# Nanobody substitutions against a bS18 acetyltransferase

The target is [ribosomal protein bS18]-alanine N-acetyltransferase from Sinimarinibacterium sp. NLF-5-8.

Target sequence: MSEMQLEQVMAIESRASAFGWSIGNFQDCLRAQYGAWVVCAGARVVGYAVLRLAADEAELLNIGVDAAYRRRGIARLLMRHLLAIACAARTRQVLLEVRASNAPAQALYARFGFVQIGRRRDYYRAHDGREDALVLALTLKDH

Starting nanobody, numbered sequentially along the chain: EVQLVESGGGVVQPGGSLRLSCVASRILSDEDFFAWYRQTPGNQRDWLATIGPGDATMYADSVKGRFTVSRDNAKNTVYLQMNSLRPEDTALYYCRDLDSGYWGQGTLVTVSS

Predicted complex (target, then binder):
């Protein structure tokens, strides 16, 4: 992921959520040298992800797929890439937070073997106040 | 068990090109995930490129614009086209089946003046 791609990334992010990341959030991750990737179909950015590696843990900070490209394996490609990066870094687990209302994302993470390990009350902004986050984890096996 | 055999490595001058091939022992489909890595002595394997469903691709910044991953499912083969090669690209190159986690044996690329 590069600065030049952030316009396309933000077009996807802003369509997916009214309370999504700003361009500043992505820029901060790039400056911090977090793992940040894009998936392309030809020249078009169709998906992205941001991963932070810290000690023996990896944290999936953001993942998005263009609505027109959903259900075409782009999210699965991103998840497999992120898990391969986390394994190569010898992390023991991958952590993420997801809106309690986001059933499609929760179903995706469950297929990869993520399990709920916690809940953060009123963590996310919502139209009618705030919404809980589920904390999910996947334990990585040694390779 | 999946077997992967890389080929197409060799000695090339700076600015030159090589095409690596990775032949899989299984039938490939548009839903499969393959990646290319390289390794220099004393270092971890570095990810270079991934190809996934619908030929969607990802590239490491170090090779973007110079390397192209592709596949031919009819030949059970994944390719890495490497252009504008530099001495720093000298490494052992591996393909990996991301679904099974299996690695190939590697093919050596040497870029020397």
């Amino acid at each position: 992921m590069s600065e030049m791609q952030l316009e396309q990334v933000m077009a996807i992010e802003s369509r997916a959520s009214a309370f999504g990341w700003s361009i500043g959030n992505f820029q901060d991750c790039l400056r911090a040298q977090y793992g940040a990737w894009v998936v392309c179909a030809g020249a078009r950015v169709v998906g992205y992800a941001v991963l932070r590696l810290a000690a023996d843990e990896a944290e999936l900070l953001n993942i998005g797929v263009d609505a027109a490209y959903r259900r075409r394996g782009i999210a699965r490609l991103l998840m497999r890439h992120l898990l391969a990066i986390a394994c190569a870094a010898r992390t023991r687990q991958v952590l993420l937070e997801v809106r309690a209302s986001n059933a499609p994302a929760q179903a995706l993470y469950a297929r990869f073997g993520f399990v709920q390990i916690g809940r953060r009350r009123d963590y996310y902004r919502a139209h009618d106040g705030r919404e809980d986050a589920l904390v999910l984890a996947l334990t990585l096996k040694d390779h | 068990e999946v077997q992967l055999v890389e080929s197409g490595g060799g000695v090339v001058q700076p600015g030159g090109s090589l095409r690596l091939s990775c032949v899989a022992s299984r039938i490939l489909s548009d839903e499969d995930f393959f990646a290319w890595y390289r390794q220099t002595p004393g270092n971890q394997r570095d990810w270079l490129a991934t190809i996934g469903p619908g030929d969607a691709t990802m590239y490491a910044d170090s090779v973007k614009g110079r390397f192209t991953v592709s596949r031919d499912n009819a030949k059970n083969t994944v390719y890495l086209q490497m252009n504008s090669l530099r001495p720093e690209d000298t490494a052992l190159y591996y393909c990996r089946d991301l679904d099974s986690g299996y690695w190939g044996q590697g093919t050596l690329v040497t870029v020397s003046s």

All structures and binding outcomes here are computed predictions, and none comes from an assay.

1. What does A56F/S100T do to the starting nanobody, whose A56 in CDR2 grazes target V39, C40, I74 and L77, and whose S100 in CDR3 makes no lasting contact? The mutant is a better predicted binder and becomes the parent. F56 nestles among target V39, A41, V46, Y69, R72 and I74, and binder T50 now meets target L77, while T100 stays unengaged. The ring may suit this largely hydrophobic patch, but the two substitutions are not separated here.

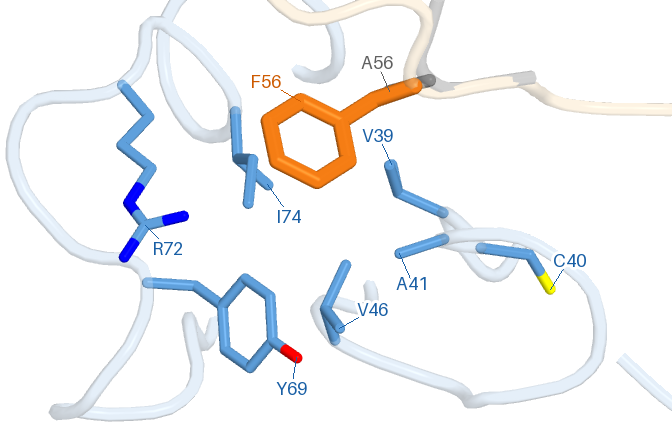
A56F beside target V39, V46, Y69 and I74, with the old side chain gray, the new one orange and target residues blue. Only one of the repeated predictions is pictured each time, with dashes for its possible hydrogen bonds; the text follows the consensus of the predictions, so the two can differ.

2. Binder F56 occupies that patch, while in CDR3 L98 hydrogen-bonds to target R80 through backbone and D99 forms a salt bridge with it. How does F56D/L98Y/D99K fare? Predicted binding is greatly reduced, and the parent stays. The mutant cannot be placed reliably on the target. A carboxylate among hydrophobic groups and a lysine facing an arginine are both plausible liabilities, though no single substitution can be blamed.

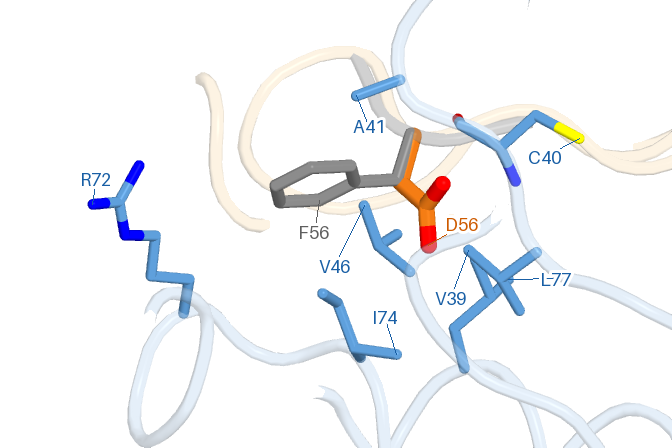
F56D overlaid on the parent's pose, near target V39, V46, R72 and I74.

3. What follows from E31D/G52N, given that binder E31 in CDR1 only brushes target R76 and G52 in CDR2 only brushes target L77? The pair is predicted to be severely damaging and is dropped. D31 forms a salt bridge with target R76, and N52 rests against target L77. Both contacts look favorable, so they do not explain the loss.

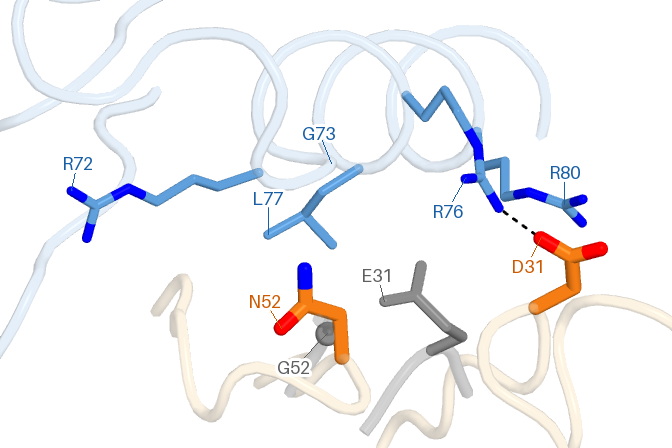
E31D and G52N with target R72, G73, R76, L77 and R80.

4. Binder E31 skims target R76, F33 in CDR1 lies across target R76, L77 and R80, and P53 in CDR2 sits against target G73. What is the effect of E31D/F33V/P53S? Predicted binding is improved, making this the new parent. D31 makes a backbone hydrogen bond to target R76, V33 keeps target L77 and R80, and S53 hydrogen-bonds to the backbone of target R72. Binder T50 gains a hydrogen bond to target H81 and L98 settles against target R80 and A84, while K64 loses its bond to target Q5. A smaller residue at 33 and a more flexible one at 53 may let the loops fit the target helix better, but the credit belongs to the set.

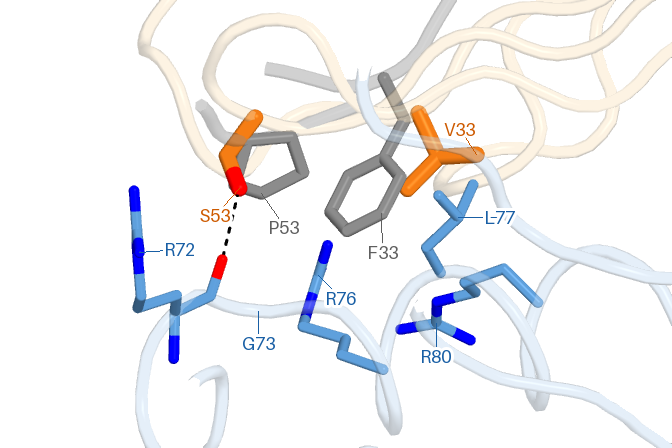
F33V and P53S with target R72, G73, R76, L77 and R80.

5. How does S53Y/F56W compare, when binder S53 bonds to the backbone of target R72 and F56 fills the patch around target V46 and I74? It is a much poorer predicted binder and is not kept. Y53 leans on target G73, and W56 covers much of the same patch while bonding to the R72 backbone. Binder W47 reaches target I85 and D61 bonds to the backbone of target M1, but D99 loses a salt bridge to target R76. The larger rings may shift the nanobody out of its preferred position.

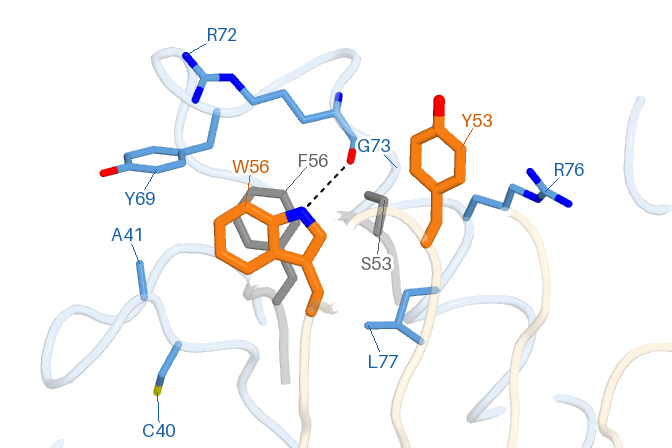
S53Y and F56W with target C40, A41, Y69, R72 and G73.

6. Binder F34 in CDR1 and G54 in CDR2 have no persistent partner, and D55 lies at the fringe of target C40 and A41. What happens with F34L/G54A/D55G? Predicted binding is essentially unchanged, so the parent is retained. L34 and A54 remain unengaged, G55 grazes target C40, and binder T50 loses its hydrogen bond to target H81. These positions probably contribute little directly to the interface.

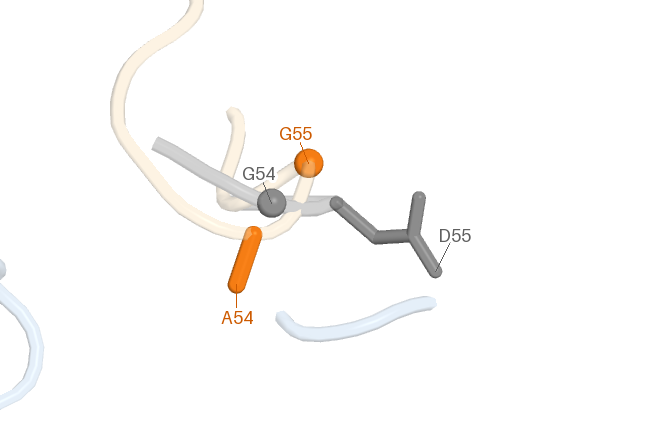
G54A and D55G, with no target residue near enough to be drawn.

7. What does G52N do by itself in the current parent, where binder G52 has only glancing contact with target L77? The substitution is predicted to be advantageous and is carried forward. N52 lies against target L77 and hydrogen-bonds to the backbone of target R72, a bond that binder S53 gives up. Binder T50 also loses its bond to target H81, and F56 its contact with target V39. This design differs from mutant 3 only by F33V/P53S, which suggests that the asparagine needs one or both of those substitutions to be useful.

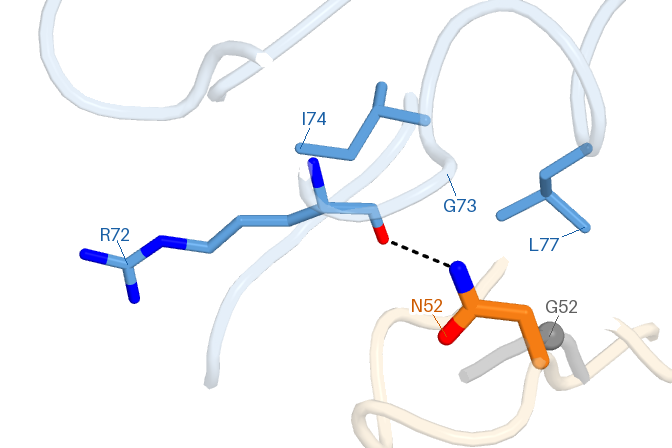
G52N with target R72, G73, I74 and L77.

8. Binder I51 in CDR2 makes only marginal contact with target L77. Where does I51Y lead? It is predicted to be tolerated, without benefit, and is left behind. Y51 is just as peripheral. Binder T50 moves from target L77 to H81, and L98 gains target A84, while N52 loses both its hydrogen bond and its contact with L77. The gains and losses may roughly cancel.

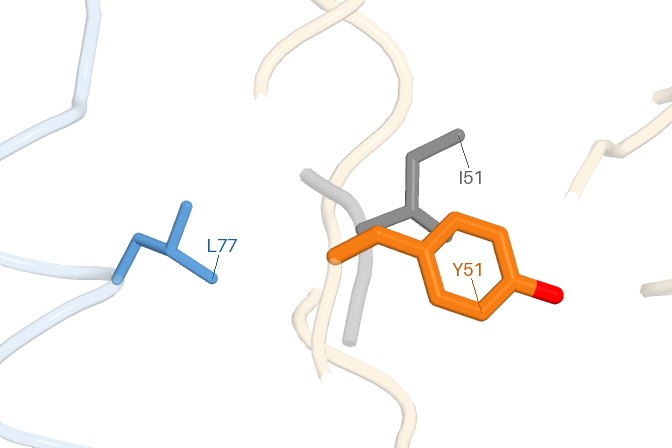
I51Y next to target L77.

9. What comes of D32Y/F56Y/M58Q? In the parent, D32 in CDR1 brushes target R76, F56 sits in its patch, and M58 in CDR2 lies among target W37, V39, L77, L78 and H81. The mutant is a far poorer predicted binder, so the parent stands. No dependable binding position emerges. Putting a polar amide in methionine's hydrophobic surroundings is a likely cost, although either tyrosine could also contribute.

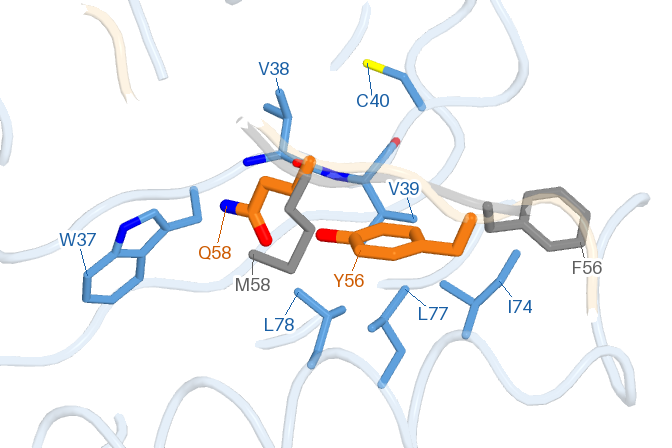
F56Y and M58Q overlaid on the parent's pose, with target W37, V39, I74, L77 and L78.

10. Binder D31 contacts target R76 and makes a backbone hydrogen bond to it, while D99 forms salt bridges with target R76 and R80. How does D31F/D99W perform? Predicted binding is reduced, and the pair is discarded. F31 lies against target R76, W99 lies against target R80, and binder F56 regains target V39, but the hydrogen bond and salt bridges are gone. Aromatic contact with these arginines seems a poor replacement for opposite charge.

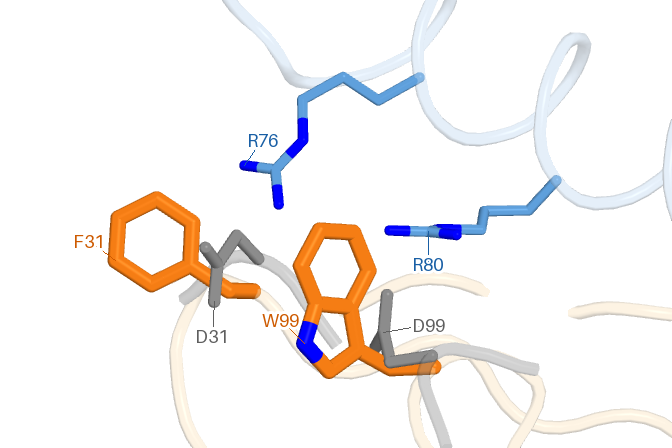
D31F and D99W with target R76 and R80.

11. What about D31E alone, which lengthens the binder side chain lying against target R76? Predicted binding stays about level, and the parent keeps D31. E31 preserves the contact and the backbone hydrogen bond and adds a salt bridge to target R76. Either acid appears to serve, perhaps because an exposed salt bridge gains little over interactions with water.

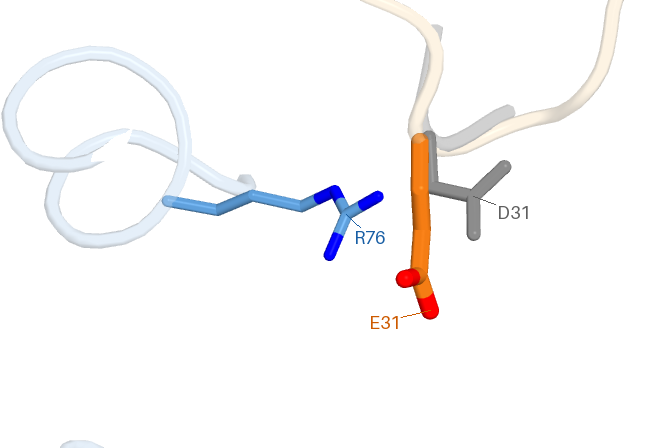
D31E beside target R76.

12. Binder D55 just reaches target C40. What is the result of removing its charge with D55N? The mutant is neither a better nor a poorer predicted binder and is not adopted. N55 makes the same faint contact. As with the earlier glycine, this suggests that the charge at 55 matters little.

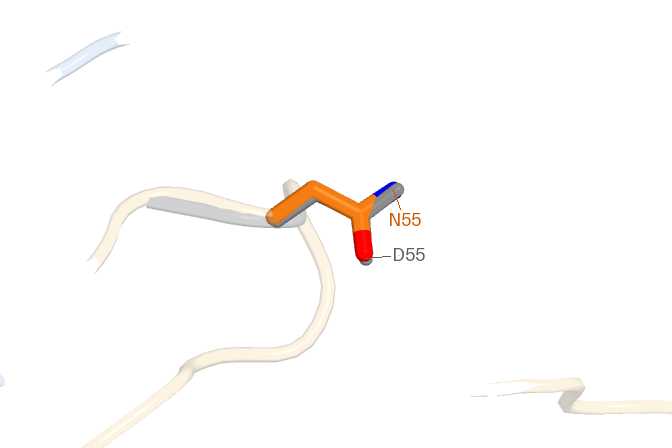
D55N, with no target residue within drawing range.

13. How does F56W fare alone, replacing the binder ring that meets target A41, V46, Y69, R72 and I74? It is predicted to be highly damaging, and F56 remains. W56 keeps those neighbors and adds target V39, but binder T57 loses its backbone-to-backbone hydrogen bond with target C40. The bulkier indole may push CDR2 away from the target strand. That bond is not lost in mutant 5, however, so a general problem of bulk fits both tryptophan mutants better.

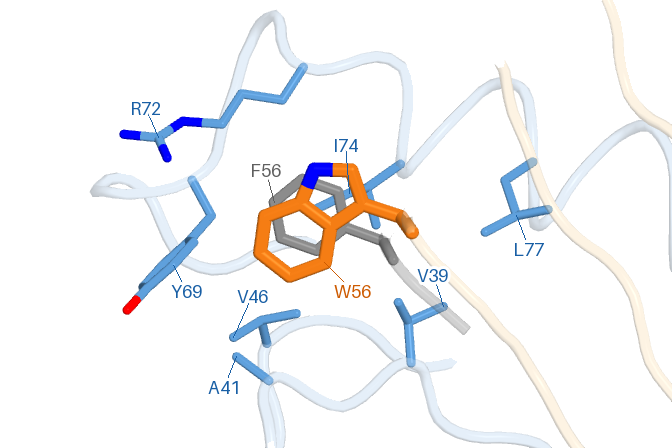
F56W among target V39, A41, V46, Y69, R72 and I74.

14. Binder D32 and D55 graze target R76 and C40 respectively, while N52 bonds to the backbone of target R72 and contacts L77. What does D32L/N52Y/D55N bring? This is a poorer predicted binder, and the parent is kept. Y52 retains the bond and spreads over target R72, G73 and L77, L32 has no stable partner, and N55 stays peripheral. Binder D61 and K64 gain hydrogen bonds to target M1 and Q5, but D31 loses its bond to target R76, and V33 loses target L77 and R80. Since D55N alone is neutral, the likelier cause is Y52 or L32 drawing CDR1 off the helix.

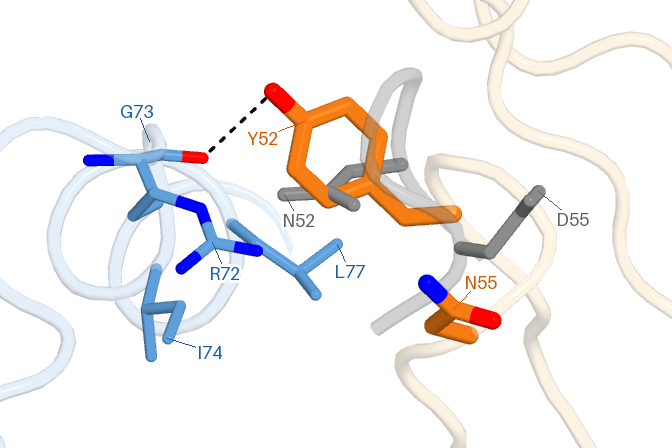
N52Y and D55N with target R72, G73, I74 and L77.

15. What happens when F56A removes the binder ring from target A41, V46, Y69, R72 and I74? The substitution is predicted to be tolerated, with no clear gain, so the parent keeps F56. A56 only skims target V39, C40, I74 and L77, and the contacts do not explain why so little is lost. The ring is apparently dispensable in this parent, which cautions against crediting it alone for mutant 1.

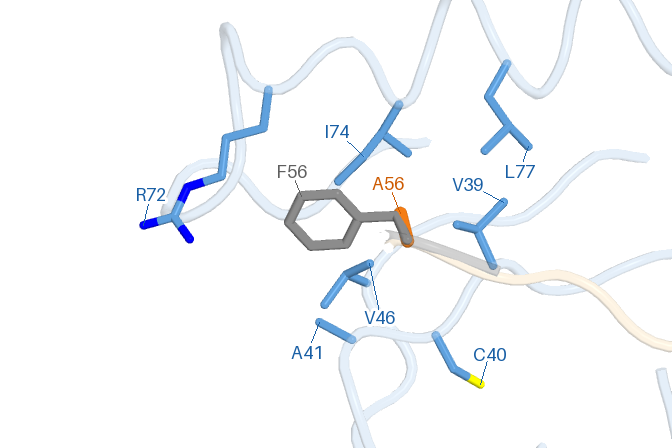
F56A with target V39, C40, A41, V46, I74 and L77.

16. Binder T50 in CDR2 rests against target L77, and D55 brushes target C40. What is the outcome of T50I/D55G? Predicted binding is virtually unchanged, and the parent stays. I50 meets both target L77 and H81, while G55 makes no lasting contact. Binder M58 gains target V38 but loses V39 and L78, so the hydrophobic contact seems to be redistributed with little net gain.

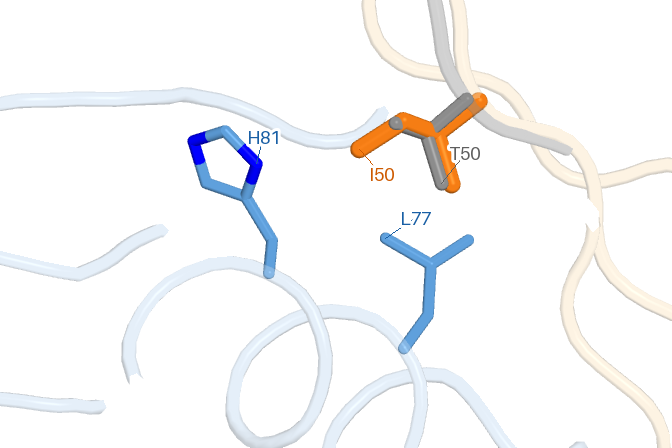
T50I with target L77 and H81.

The best design is mutant 7, which carries E31D/F33V/G52N/P53S/A56F/S100T. It is a much better predicted binder than the starting nanobody, and its interface is modelled with confidence.

Final sequence: EVQLVESGGGVVQPGGSLRLSCVASRILSDDDVFAWYRQTPGNQRDWLATINSGDFTMYADSVKGRFTVSRDNAKNTVYLQMNSLRPEDTALYYCRDLDTGYWGQGTLVTVSS

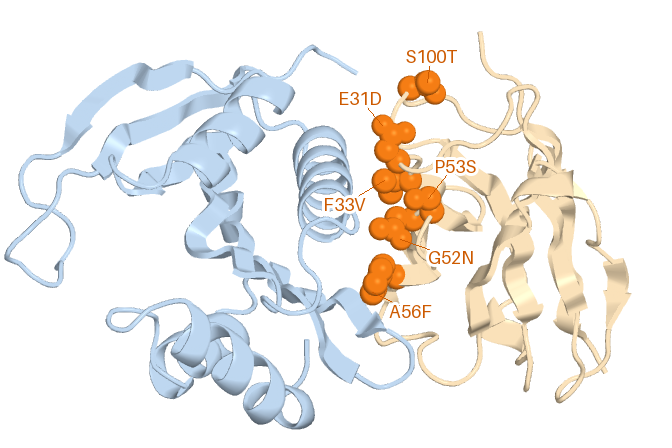
The final complex, with the target pale blue, the binder pale orange and side chains that differ from the start shown as orange spheres.

The predictions favor a binder that covers the target's hydrophobic surface between strand and helix. Binder M58 lies at its center, against target W37, V39, L77, L78 and H81, with framework W47 on target W37 and H81 and the T57 backbone bonded to target C40. Compact side chains at binder 33 and 50 suit target L77, with threonine or isoleucine acceptable at 50. Asparagine at 52 helps, probably by bonding to the target R72 backbone, when V33 and S53 accompany it. Near target R76 and R80, the predictions favor aspartate or glutamate at 31 and aspartate at 99, with L98 alongside R80. Position 56 accepts phenylalanine or alanine, and position 55 is permissive.

The clearest thing to avoid is tryptophan at 56. Combinations that remove the acid at 99, put polar groups at 56 or 58, or place tyrosine at 52 or 53 also reduce predicted binding, though the individual substitutions are not isolated.